Editing an antibody Fv against the archaeal repressor ArsR2

The starting design is an antibody Fv that sits on the arsenical resistance operon repressor ArsR2, mainly against helices near the two ends of the target chain. Structures and outcomes here are computed rather than measured, with each edit judged at the interface of a predicted complex.

Target: MRTDILKAMADETRLGILARLRKGEVCACKLPKLVGTTQPAVSQHLKVLSDSGLVQRRKEGTKRIYSLSPRGAKVLTAVSRW

Starting design: VH: QVQLVQSGAEVKKPGSSVKVSCKASGGTLSNFGISWVRQAPGQGLEWMGWILISVGIANYAQKFQGRVIITADESSNTAYMELNSLKSEDTAVYYCAKISFPDLTVPRSSLFYYMEIWGQGTMVTVSS VL: DIVLTQTPLSLPVSLGDQASISCRSSQSLESYNGDLRLHWYLQKPGQSPKLLIYKGTNRASGVPDRFSGSGSGTDFTLKISRVEAEDLGVYFCSQADLLLSATFGAGTKLELK

Here is the predicted structure of the unmutated complex.
């Protein structure tokens, strides 16, 4: 795997988003409170995570629902306590 | 409990290559990373590189870039370190170690790790 | 690369002595969240290194409580309250991150006087 995925993970807020997504999918609208920042900042972080292939999204009405991609789940398993 | 068992000692000539194996038992290699560290006789520890097996990425210390290849075979649950163009100063014990990360349920600022489980080491002697 | 400087390089002791080993890093290994990204390994004669202390202060499984780690910023210390024969060997401090090279201190040999 290229280091671009690891660079996408090299941020406290993005690691917090990824840790939350290990527990299941979540609406992007809920992430600012969960990780302690603004919606625009979360949206930028989600773009970085999505561009690296770690997360995926789906629309549910007007909501954007984020989850780990299959590759993201594998990466998080590889870097978590076994 | 994961255990790492390495291949036996080797004697090599300068200019040749060595490939050291590291077989895991009690766990699947695809679920974690392996780091490679060497120790010349009477010297300290020197990191060579790592592999994250399930995602197929390796990274190498700059000193070894171009001479070291770290790979894994998931079917045999084995990681490998190959060192090419051997010189007498490559005489060392070569260790594999399982990479361990802090729990992701606790916030952290980086992808730092520690090496919790080590193989028994493989002595590689390079002499003419 | 992050340079780790250990002192002393050789530490002669008598059994029962208190021992103290220092590791200084060229960059802070203290994260904003309080994580200490410095670890200690013990290599007994003829053996592989074993993890002793992780994250600056946490004893690995099976490590006796006579071992304690401390530190902040760039300065880290390993203490042994009462040295036993099984504690003899070489102690290494280390830092490791997937985006950077892992590095080790030069080692401190704990040996009998």
């Amino acid at each position: 795997m290229r280091t671009d995925i690891l660079k996408a993970m090299a941020d406290e807020t993005r690691l917090g988003i990824l840790a939350r997504l290990r527990k299941g999918e979540v609406c992007a609208c809920k992430l600012p409170k969960l990780v302690g920042t603004t919606q625009p900042a979360v949206s930028q972080h989600l773009k970085v995570l999505s561009d690296s292939g770690l997360v995926q999204r789906r629309k549910e009405g007007t909501k954007r629902i984020y989850s780990l991609s299959p590759r993201g789940a594998k990466v998080l398993t590889a870097v978590s306590r076994w | 409990q994961v255990q790492l068992v390495q291949s036996g000692a080797e004697v090599k000539k300068p200019g040749s290559s060595v490939k050291v194996s590291c077989k895991a038992s009690g766990g699947t290699l695809s679920n974690f990373g392996i780091s490679w560290v060497r120790q010349a006789p009477g010297q300290g520890l020197e990191w060579m590189g790592w592999i994250l097996i399930s995602v197929g990425i390796a990274n190498y210390a700059q000193k070894f870039q171009g001479r070291v290849i770290i790979t894994a075979d998931e079917s045999s649950n084995t990681a490998y370190m190959e060192l090419n163009s051997l010189k007498s100063e490559d005489t060392a014990v070569y260790y594999c170690a399982k990479i361990s990360f802090p729990d992701l349920t606790v916030p952290r600022s980086s992808l730092f790790y520690y090496m919790e489980i080590w193989g028994q080491g493989t002595m590689v002697t390079v002499s003419s | 690369d992050i340079v780790l400087t250990q002192t002393p390089l050789s530490l002669p002791v008598s059994l029962g002595d208190q021992a103290s080993i220092s590791c200084r890093s060229s960059q802070s290994l203290e994260s904003y969240n309080g994580d200490l990204r410095l670890h200690w390994y013990l290599q007994k004669p003829g053996q592989s290194p074993k993890l002793l202390i992780y994250k600056g202060t946490n004893r690995a499984s099976g490590v006796p409580d006579r071992f304690s780690g401390s530190g902040s910023g760039t300065d880290f210390t390993l203490k042994i309250s009462r040295v036993e024969a099984e504690d003899l060997g070489v102690y290494f401090c280390s830092q490791a991150d997937l985006l950077l090279s892992a590095t080790f201190g030069a080692g401190t040999k704990l040996e009998l006087k």

H: and L: mark the antibody's heavy and light chains, each numbered sequentially, and residues without a prefix belong to the target. In CDR-H2, H:Trp50 rests on Leu6, H:Val55 on Lys74 and Val75, and H:Ile57 on Arg2. In CDR-H3, H:Phe101 covers Val79 and Ser80, H:Leu104 meets Arg22, Leu76 and Ser80, and H:Leu111 lies against Met9 and Leu15. H:Arg108 hydrogen-bonds to the Val79 backbone, and H:Glu116 forms a salt bridge with Arg81. The light chain sets L:Tyr32 against Glu12 and L:Leu99 against Leu6 and Ala10.

Step 1. Together, H:Gly27Tyr, H:Leu52Tyr and H:Arg108Leu are predicted to weaken binding. H:Gly27 in CDR-H1 has no stable contact, H:Leu52 in CDR-H2 only grazes Leu6, Ala78 and Val79, and leucine cannot supply the side-chain hydrogen bond of H:Arg108. The variant has no reliable pose, so the starting Fv stays as the working design.

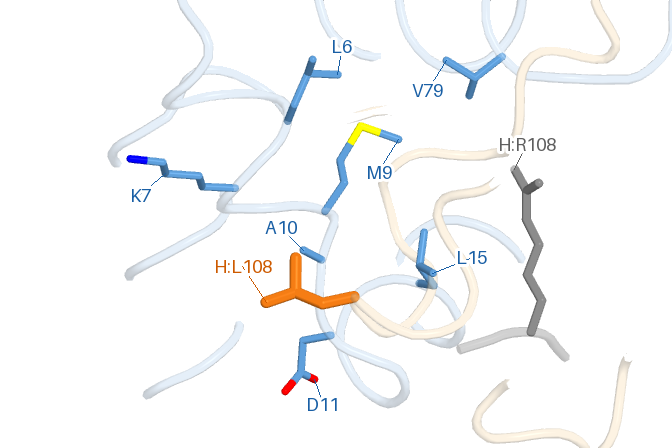
H:Arg108Leu overlaid on the earlier pose near Met9, Leu15 and Val79, with the old side chain gray, the new one orange and target residues blue. The close-ups each come from a single predicted structure, whose polar contacts are dashed; the description keeps to bonds found in a majority of the models.

Step 2. With H:Leu52Asn and H:Ile57Val, predicted binding is weaker. One edit puts an amide beside a nonpolar patch, and the other shortens the side chain resting on Arg2. Either could be costly, but the variant cannot be placed with confidence.

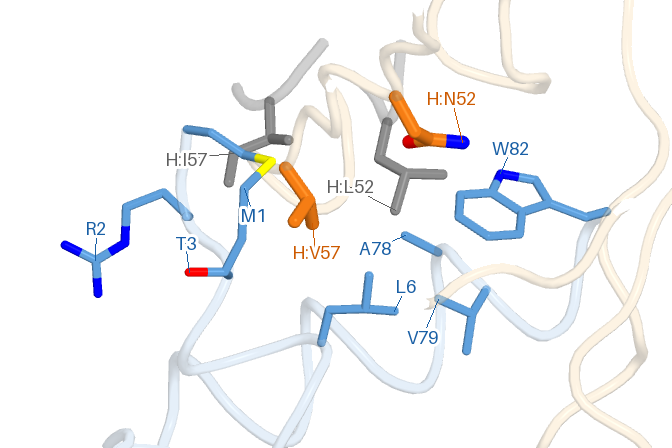
H:Leu52Asn and H:Ile57Val near Arg2, Leu6, Ala78 and Val79.

Step 3. H:Val55Phe and H:Ile57Ala leave predicted binding about the same and are not kept. They add bulk beside Lys74 and Val75 and remove it beside Arg2. With the pose uncertain, we cannot tell whether both are harmless or their effects cancel.

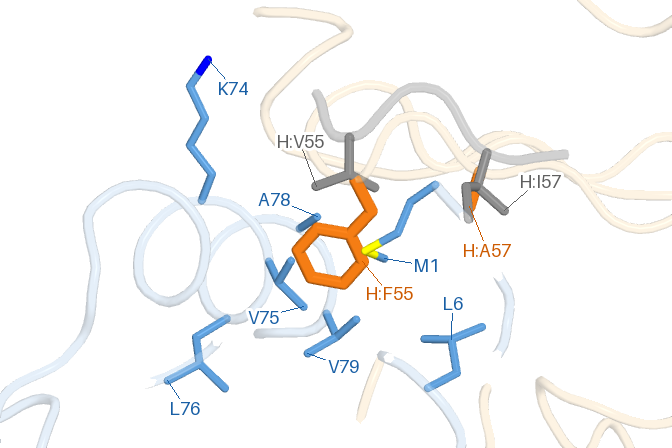
H:Val55Phe and H:Ile57Ala overlaid on the earlier pose near Lys74 and Val75.

Step 4. H:Phe101Ile alone is predicted to destabilize the complex. No dependable pose emerges, but a smaller, branched side chain probably covers Val79 and Ser80 less well than the flat ring.

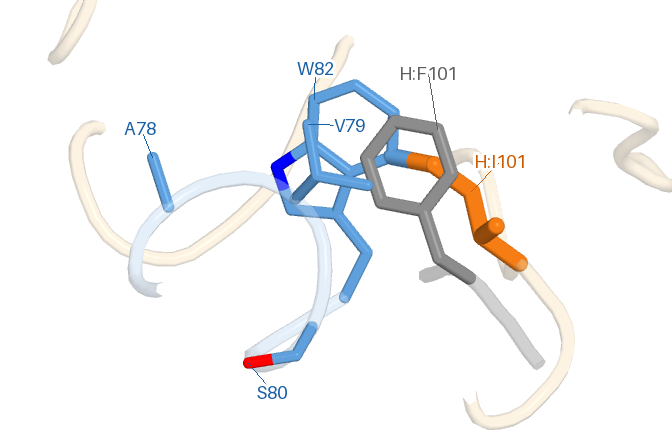
H:Phe101Ile beside Ala78, Val79 and Ser80.

Step 5. H:Arg108Leu, now by itself, is predicted to weaken binding. Its placement is again uncertain, though giving up the hydrogen bond to the Val79 backbone suggests that this position needs some polarity.

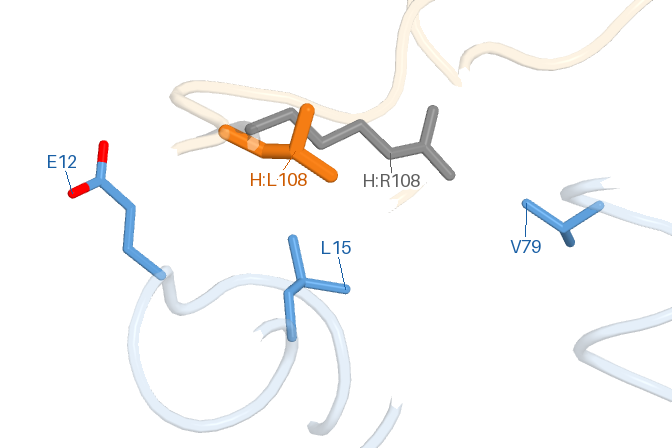
H:Arg108Leu near Glu12, Leu15 and Val79.

Step 6. H:Thr28Ile with H:Trp50Asn gives weaker predicted binding. H:Thr28 in CDR-H1 has no lasting contact, so loss of the large indole against Leu6 is the likelier cause. That remains a guess, since the edits come together and the pose is unresolved.

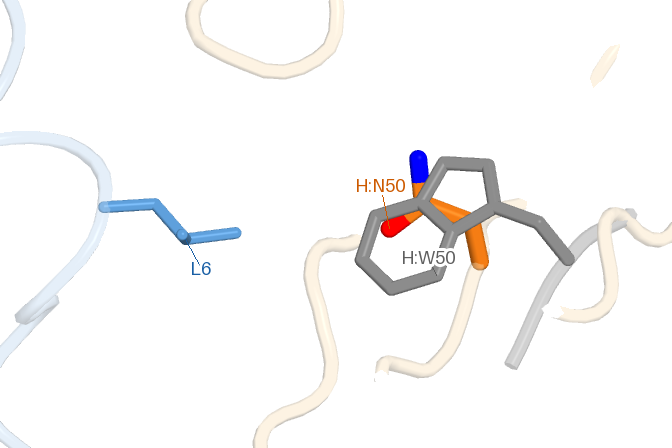
H:Trp50Asn beside Leu6.

Step 7. H:Ser109Met makes little difference to predicted binding. Serine and methionine both just brush Leu15 from CDR-H3, and although H:Arg108 now leans on Glu12, the working design stays unchanged.

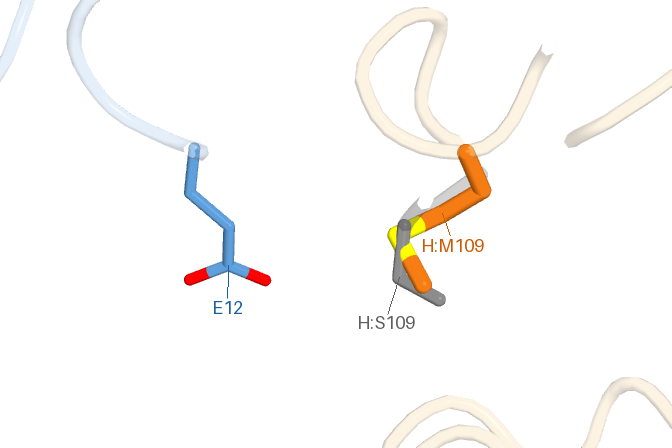
H:Ser109Met near Glu12, with the old binder overlaid on the new pose.

Step 8. H:Asn31Arg and H:Phe101Asp are predicted to destabilize the complex. H:Asn31 in CDR-H1 only skims Thr77 and Ala78, while the second edit replaces the ring on Val79 with a small charged group. That looks a poor match for a nonpolar surface, but there is no trustworthy pose to confirm it.

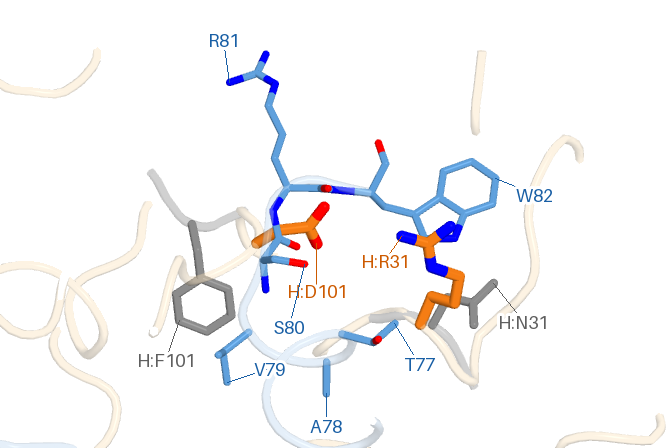
H:Asn31Arg and H:Phe101Asp overlaid on the earlier pose near Thr77, Ala78 and Val79.

Step 9. H:Ser100Glu and L:Leu98Asn are predicted to strengthen binding, and both enter the working design. In CDR-H3, the serine has no steady partner, whereas the glutamate forms a salt bridge with Arg81. In CDR-L3, the asparagine gives up the leucine's faint contact with Leu6 and Val79. The pose shifts, and H:Arg108 packs against Glu12 and pairs with its charge. Charge matching plausibly helps, though neither edit is tested alone.

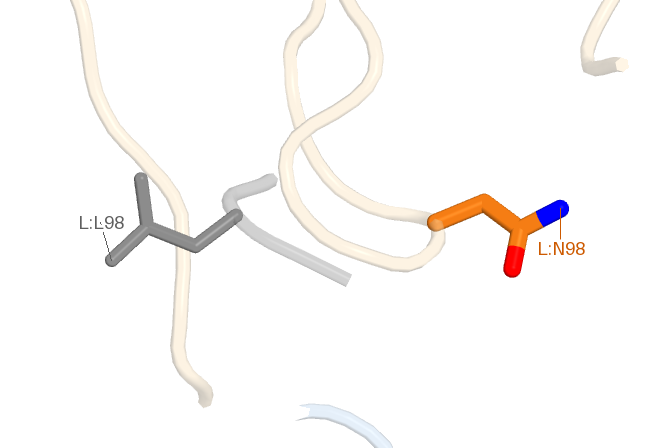
L:Leu98Asn with the old binder overlaid on the new pose and no target residue close enough to draw.

Step 10. Predicted binding is stronger with H:Asp103Glu, which is carried forward. The aspartate makes no stable contact, but glutamate, one methylene longer, packs against Arg81, so reach seems to matter here. The pose moves again, bringing H:Phe101 onto Ser80, H:Leu104 onto Leu76 and H:Val106 onto Ala19. At Glu12, the H:Arg108 salt bridge and the L:Tyr32 packing are lost.

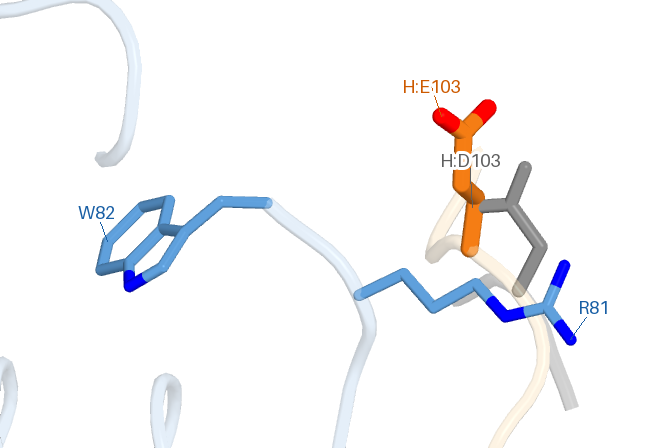
H:Asp103Glu beside Arg81 and Trp82.

Step 11. H:Ser109Met, tried on this newer design, is predicted to weaken binding. The serine now packs against Leu15 and makes a main-chain hydrogen bond with the Glu12 backbone. Methionine keeps the packing but loses the bond, perhaps because its bulk displaces the loop. New contacts elsewhere with Leu6, Ala10 and Val79 do not compensate. In step 7 there was no such bond to lose, which may explain the difference.

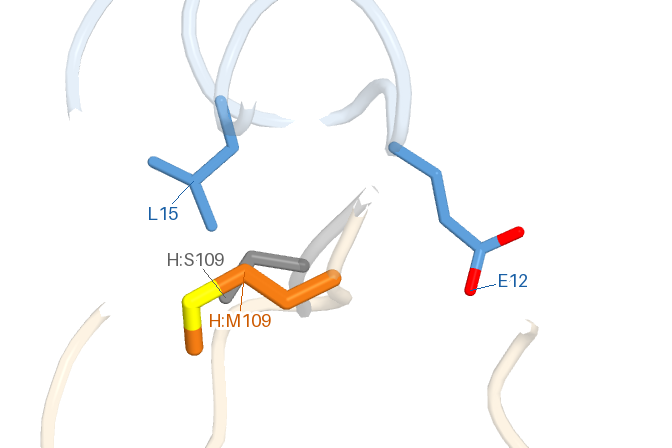
H:Ser109Met beside Glu12 and Leu15.

Step 12. H:Leu104Gln and L:Leu99Ile are predicted to destabilize the complex. The light-chain isoleucine still meets Leu6, but the glutamine leaves Ala19, Leu76 and Ser80 for Trp82. H:Phe101 also lets go of Ser80, and H:Ser109 of Leu15. The polar side chain probably suits that largely nonpolar site less well than leucine.

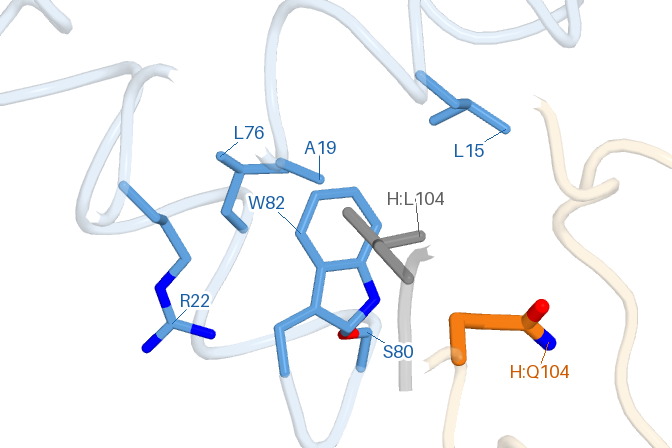
H:Leu104Gln among Ala19, Leu76, Ser80 and Trp82.

Step 13. With H:Asn31Ser, H:Phe101Leu and H:Arg108Trp, predicted binding is far weaker. H:Ser31 merely trades a slight contact with Thr77 for one with Trp82. H:Leu101 keeps Val79 and reaches Trp82, but loses Ala78, Ser80 and a backbone hydrogen bond to Arg81. H:Trp108 only grazes Glu12 and Gly16, where arginine packs against Glu12 and hydrogen-bonds to Thr13 and the Val35 backbone. Packing on Leu76 and Leu15 slips too, so the damage may well be shared.

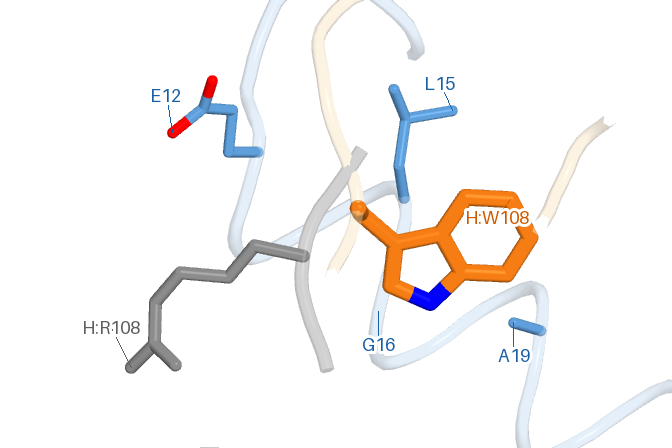
H:Arg108Trp near Glu12 and Gly16, with the old binder overlaid on the new pose.

Step 14. H:Pro102Gly, H:Arg108Asn and L:Tyr32Arg are predicted to stabilize the complex, and all join the working design. In CDR-L1, L:Arg32 keeps the tyrosine's backbone hydrogen bond to Glu12, packs against that residue, forms a salt bridge with it and hydrogen-bonds to Thr13. H:Asn108 stays on Glu12 but gives up the bonds to Thr13 and Val35, so the light chain in effect takes over Thr13. H:Gly102 brushes Val79 instead of Ser80 and Arg81, and may loosen the loop. The gain comes despite H:Phe101 losing Ser80 and Arg81 and H:Leu104 losing Leu76, and cannot be assigned to one edit.

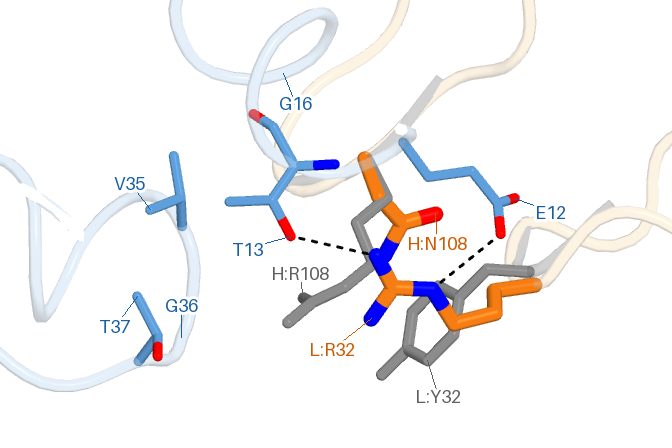
H:Arg108Asn and L:Tyr32Arg around Glu12, Thr13 and Val35.

Step 15. H:Ile57Leu, H:Ile99Gly and H:Ser109Pro are predicted to weaken binding sharply. H:Leu57 firms up a marginal contact with Arg2, and heavy-chain position 99 has no steady contact either way. H:Pro109 packs against Leu15, Gly16 and Ala19, but the main-chain bond to Glu12 disappears, and proline has no amide hydrogen to donate. The pose shifts, gaining some packing on Leu6, Leu15 and Trp82 while H:Phe101 leaves Ala78, H:Pro107 leaves Val35 and H:Asn108 leaves Glu12. Proline, glycine or both may distort CDR-H3.

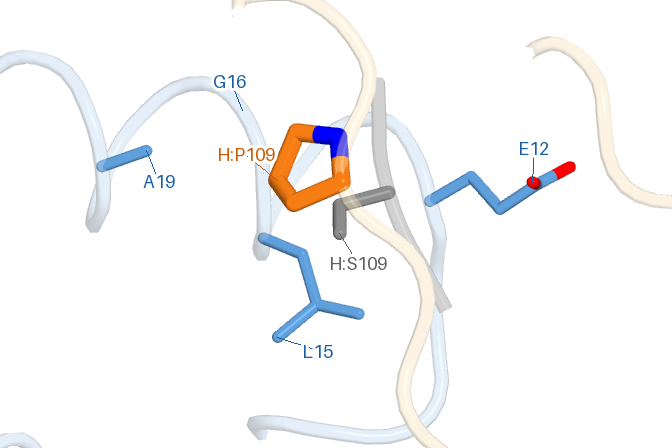
H:Ser109Pro against Glu12, Leu15, Gly16 and Ala19.

Step 16. H:Asn108Arg, L:Arg32Tyr and L:Asn58Glu leave predicted binding essentially level and are not adopted. H:Arg108 packs against Glu12 and hydrogen-bonds to the Gly36 backbone, while L:Tyr32 barely reaches Glu12 and H:Ser110 loses its hydrogen bond there. L:Glu58 in CDR-L2, like the asparagine, has no stable contact, and some packing is gained on Leu6 and Leu15. Reversing two edits from step 14 at so little cost suggests that either position can supply the arginine, and that the retained H:Gly102 may matter.

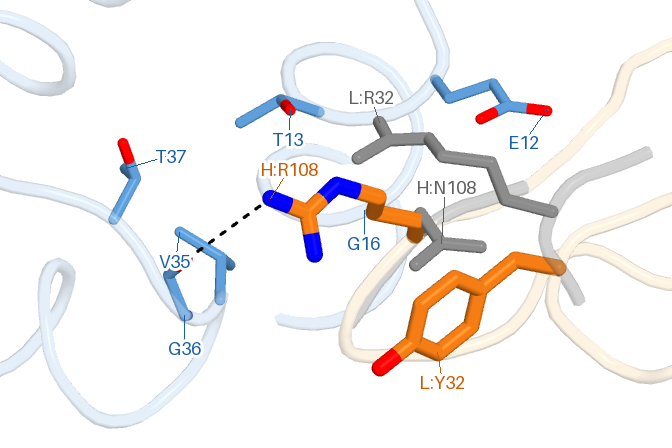
H:Asn108Arg and L:Arg32Tyr around Glu12, Thr13 and Gly36.

The best design overall comes from step 14 and carries H:Ser100Glu, H:Pro102Gly, H:Asp103Glu, H:Arg108Asn, L:Tyr32Arg and L:Leu98Asn. Its predicted binding is far stronger than that of the start, though the modelled interface is only moderately confident.

Final design: VH: QVQLVQSGAEVKKPGSSVKVSCKASGGTLSNFGISWVRQAPGQGLEWMGWILISVGIANYAQKFQGRVIITADESSNTAYMELNSLKSEDTAVYYCAKIEFGELTVPNSSLFYYMEIWGQGTMVTVSS VL: DIVLTQTPLSLPVSLGDQASISCRSSQSLESRNGDLRLHWYLQKPGQSPKLLIYKGTNRASGVPDRFSGSGSGTDFTLKISRVEAEDLGVYFCSQADNLLSATFGAGTKLELK

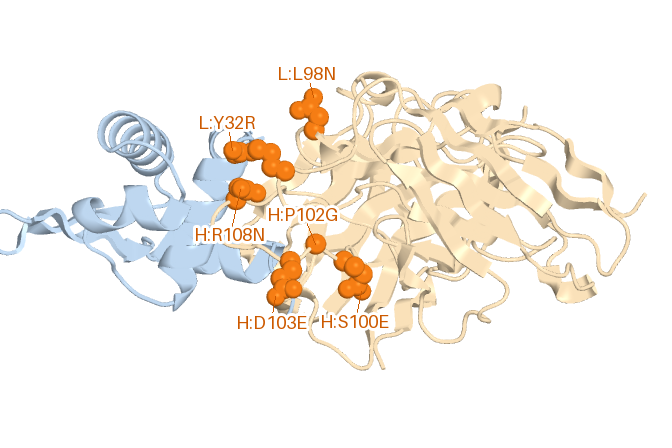
The final complex, with the target pale blue, the binder pale orange and side chains that differ from the start as orange spheres.

Against this target, the predictions favor nonpolar cover on the helices: H:Trp50 and L:Leu99 on Leu6, H:Val55 on Lys74 and Val75, H:Phe101 on Ala78 and Val79, H:Val106 on Ala19 and Arg20, H:Pro107 on Val35, and H:Leu111 on Met9 and Val79. Around Glu12 and Thr13 they favor polar partners, with an arginine at L:32 or H:108, a hydrogen bond from H:Ser110, and a small serine at H:109 that preserves the main-chain bond. Glutamates at H:100 and H:103 are also favored, although the Arg81 contacts they first make are not among the final model's main ones. The predictions argue against replacing the ring at H:101 or putting a hydrophobic residue at H:108. They also disfavor methionine at H:109 once its backbone is engaged and, less certainly, proline there or a polar residue at H:50 or H:104.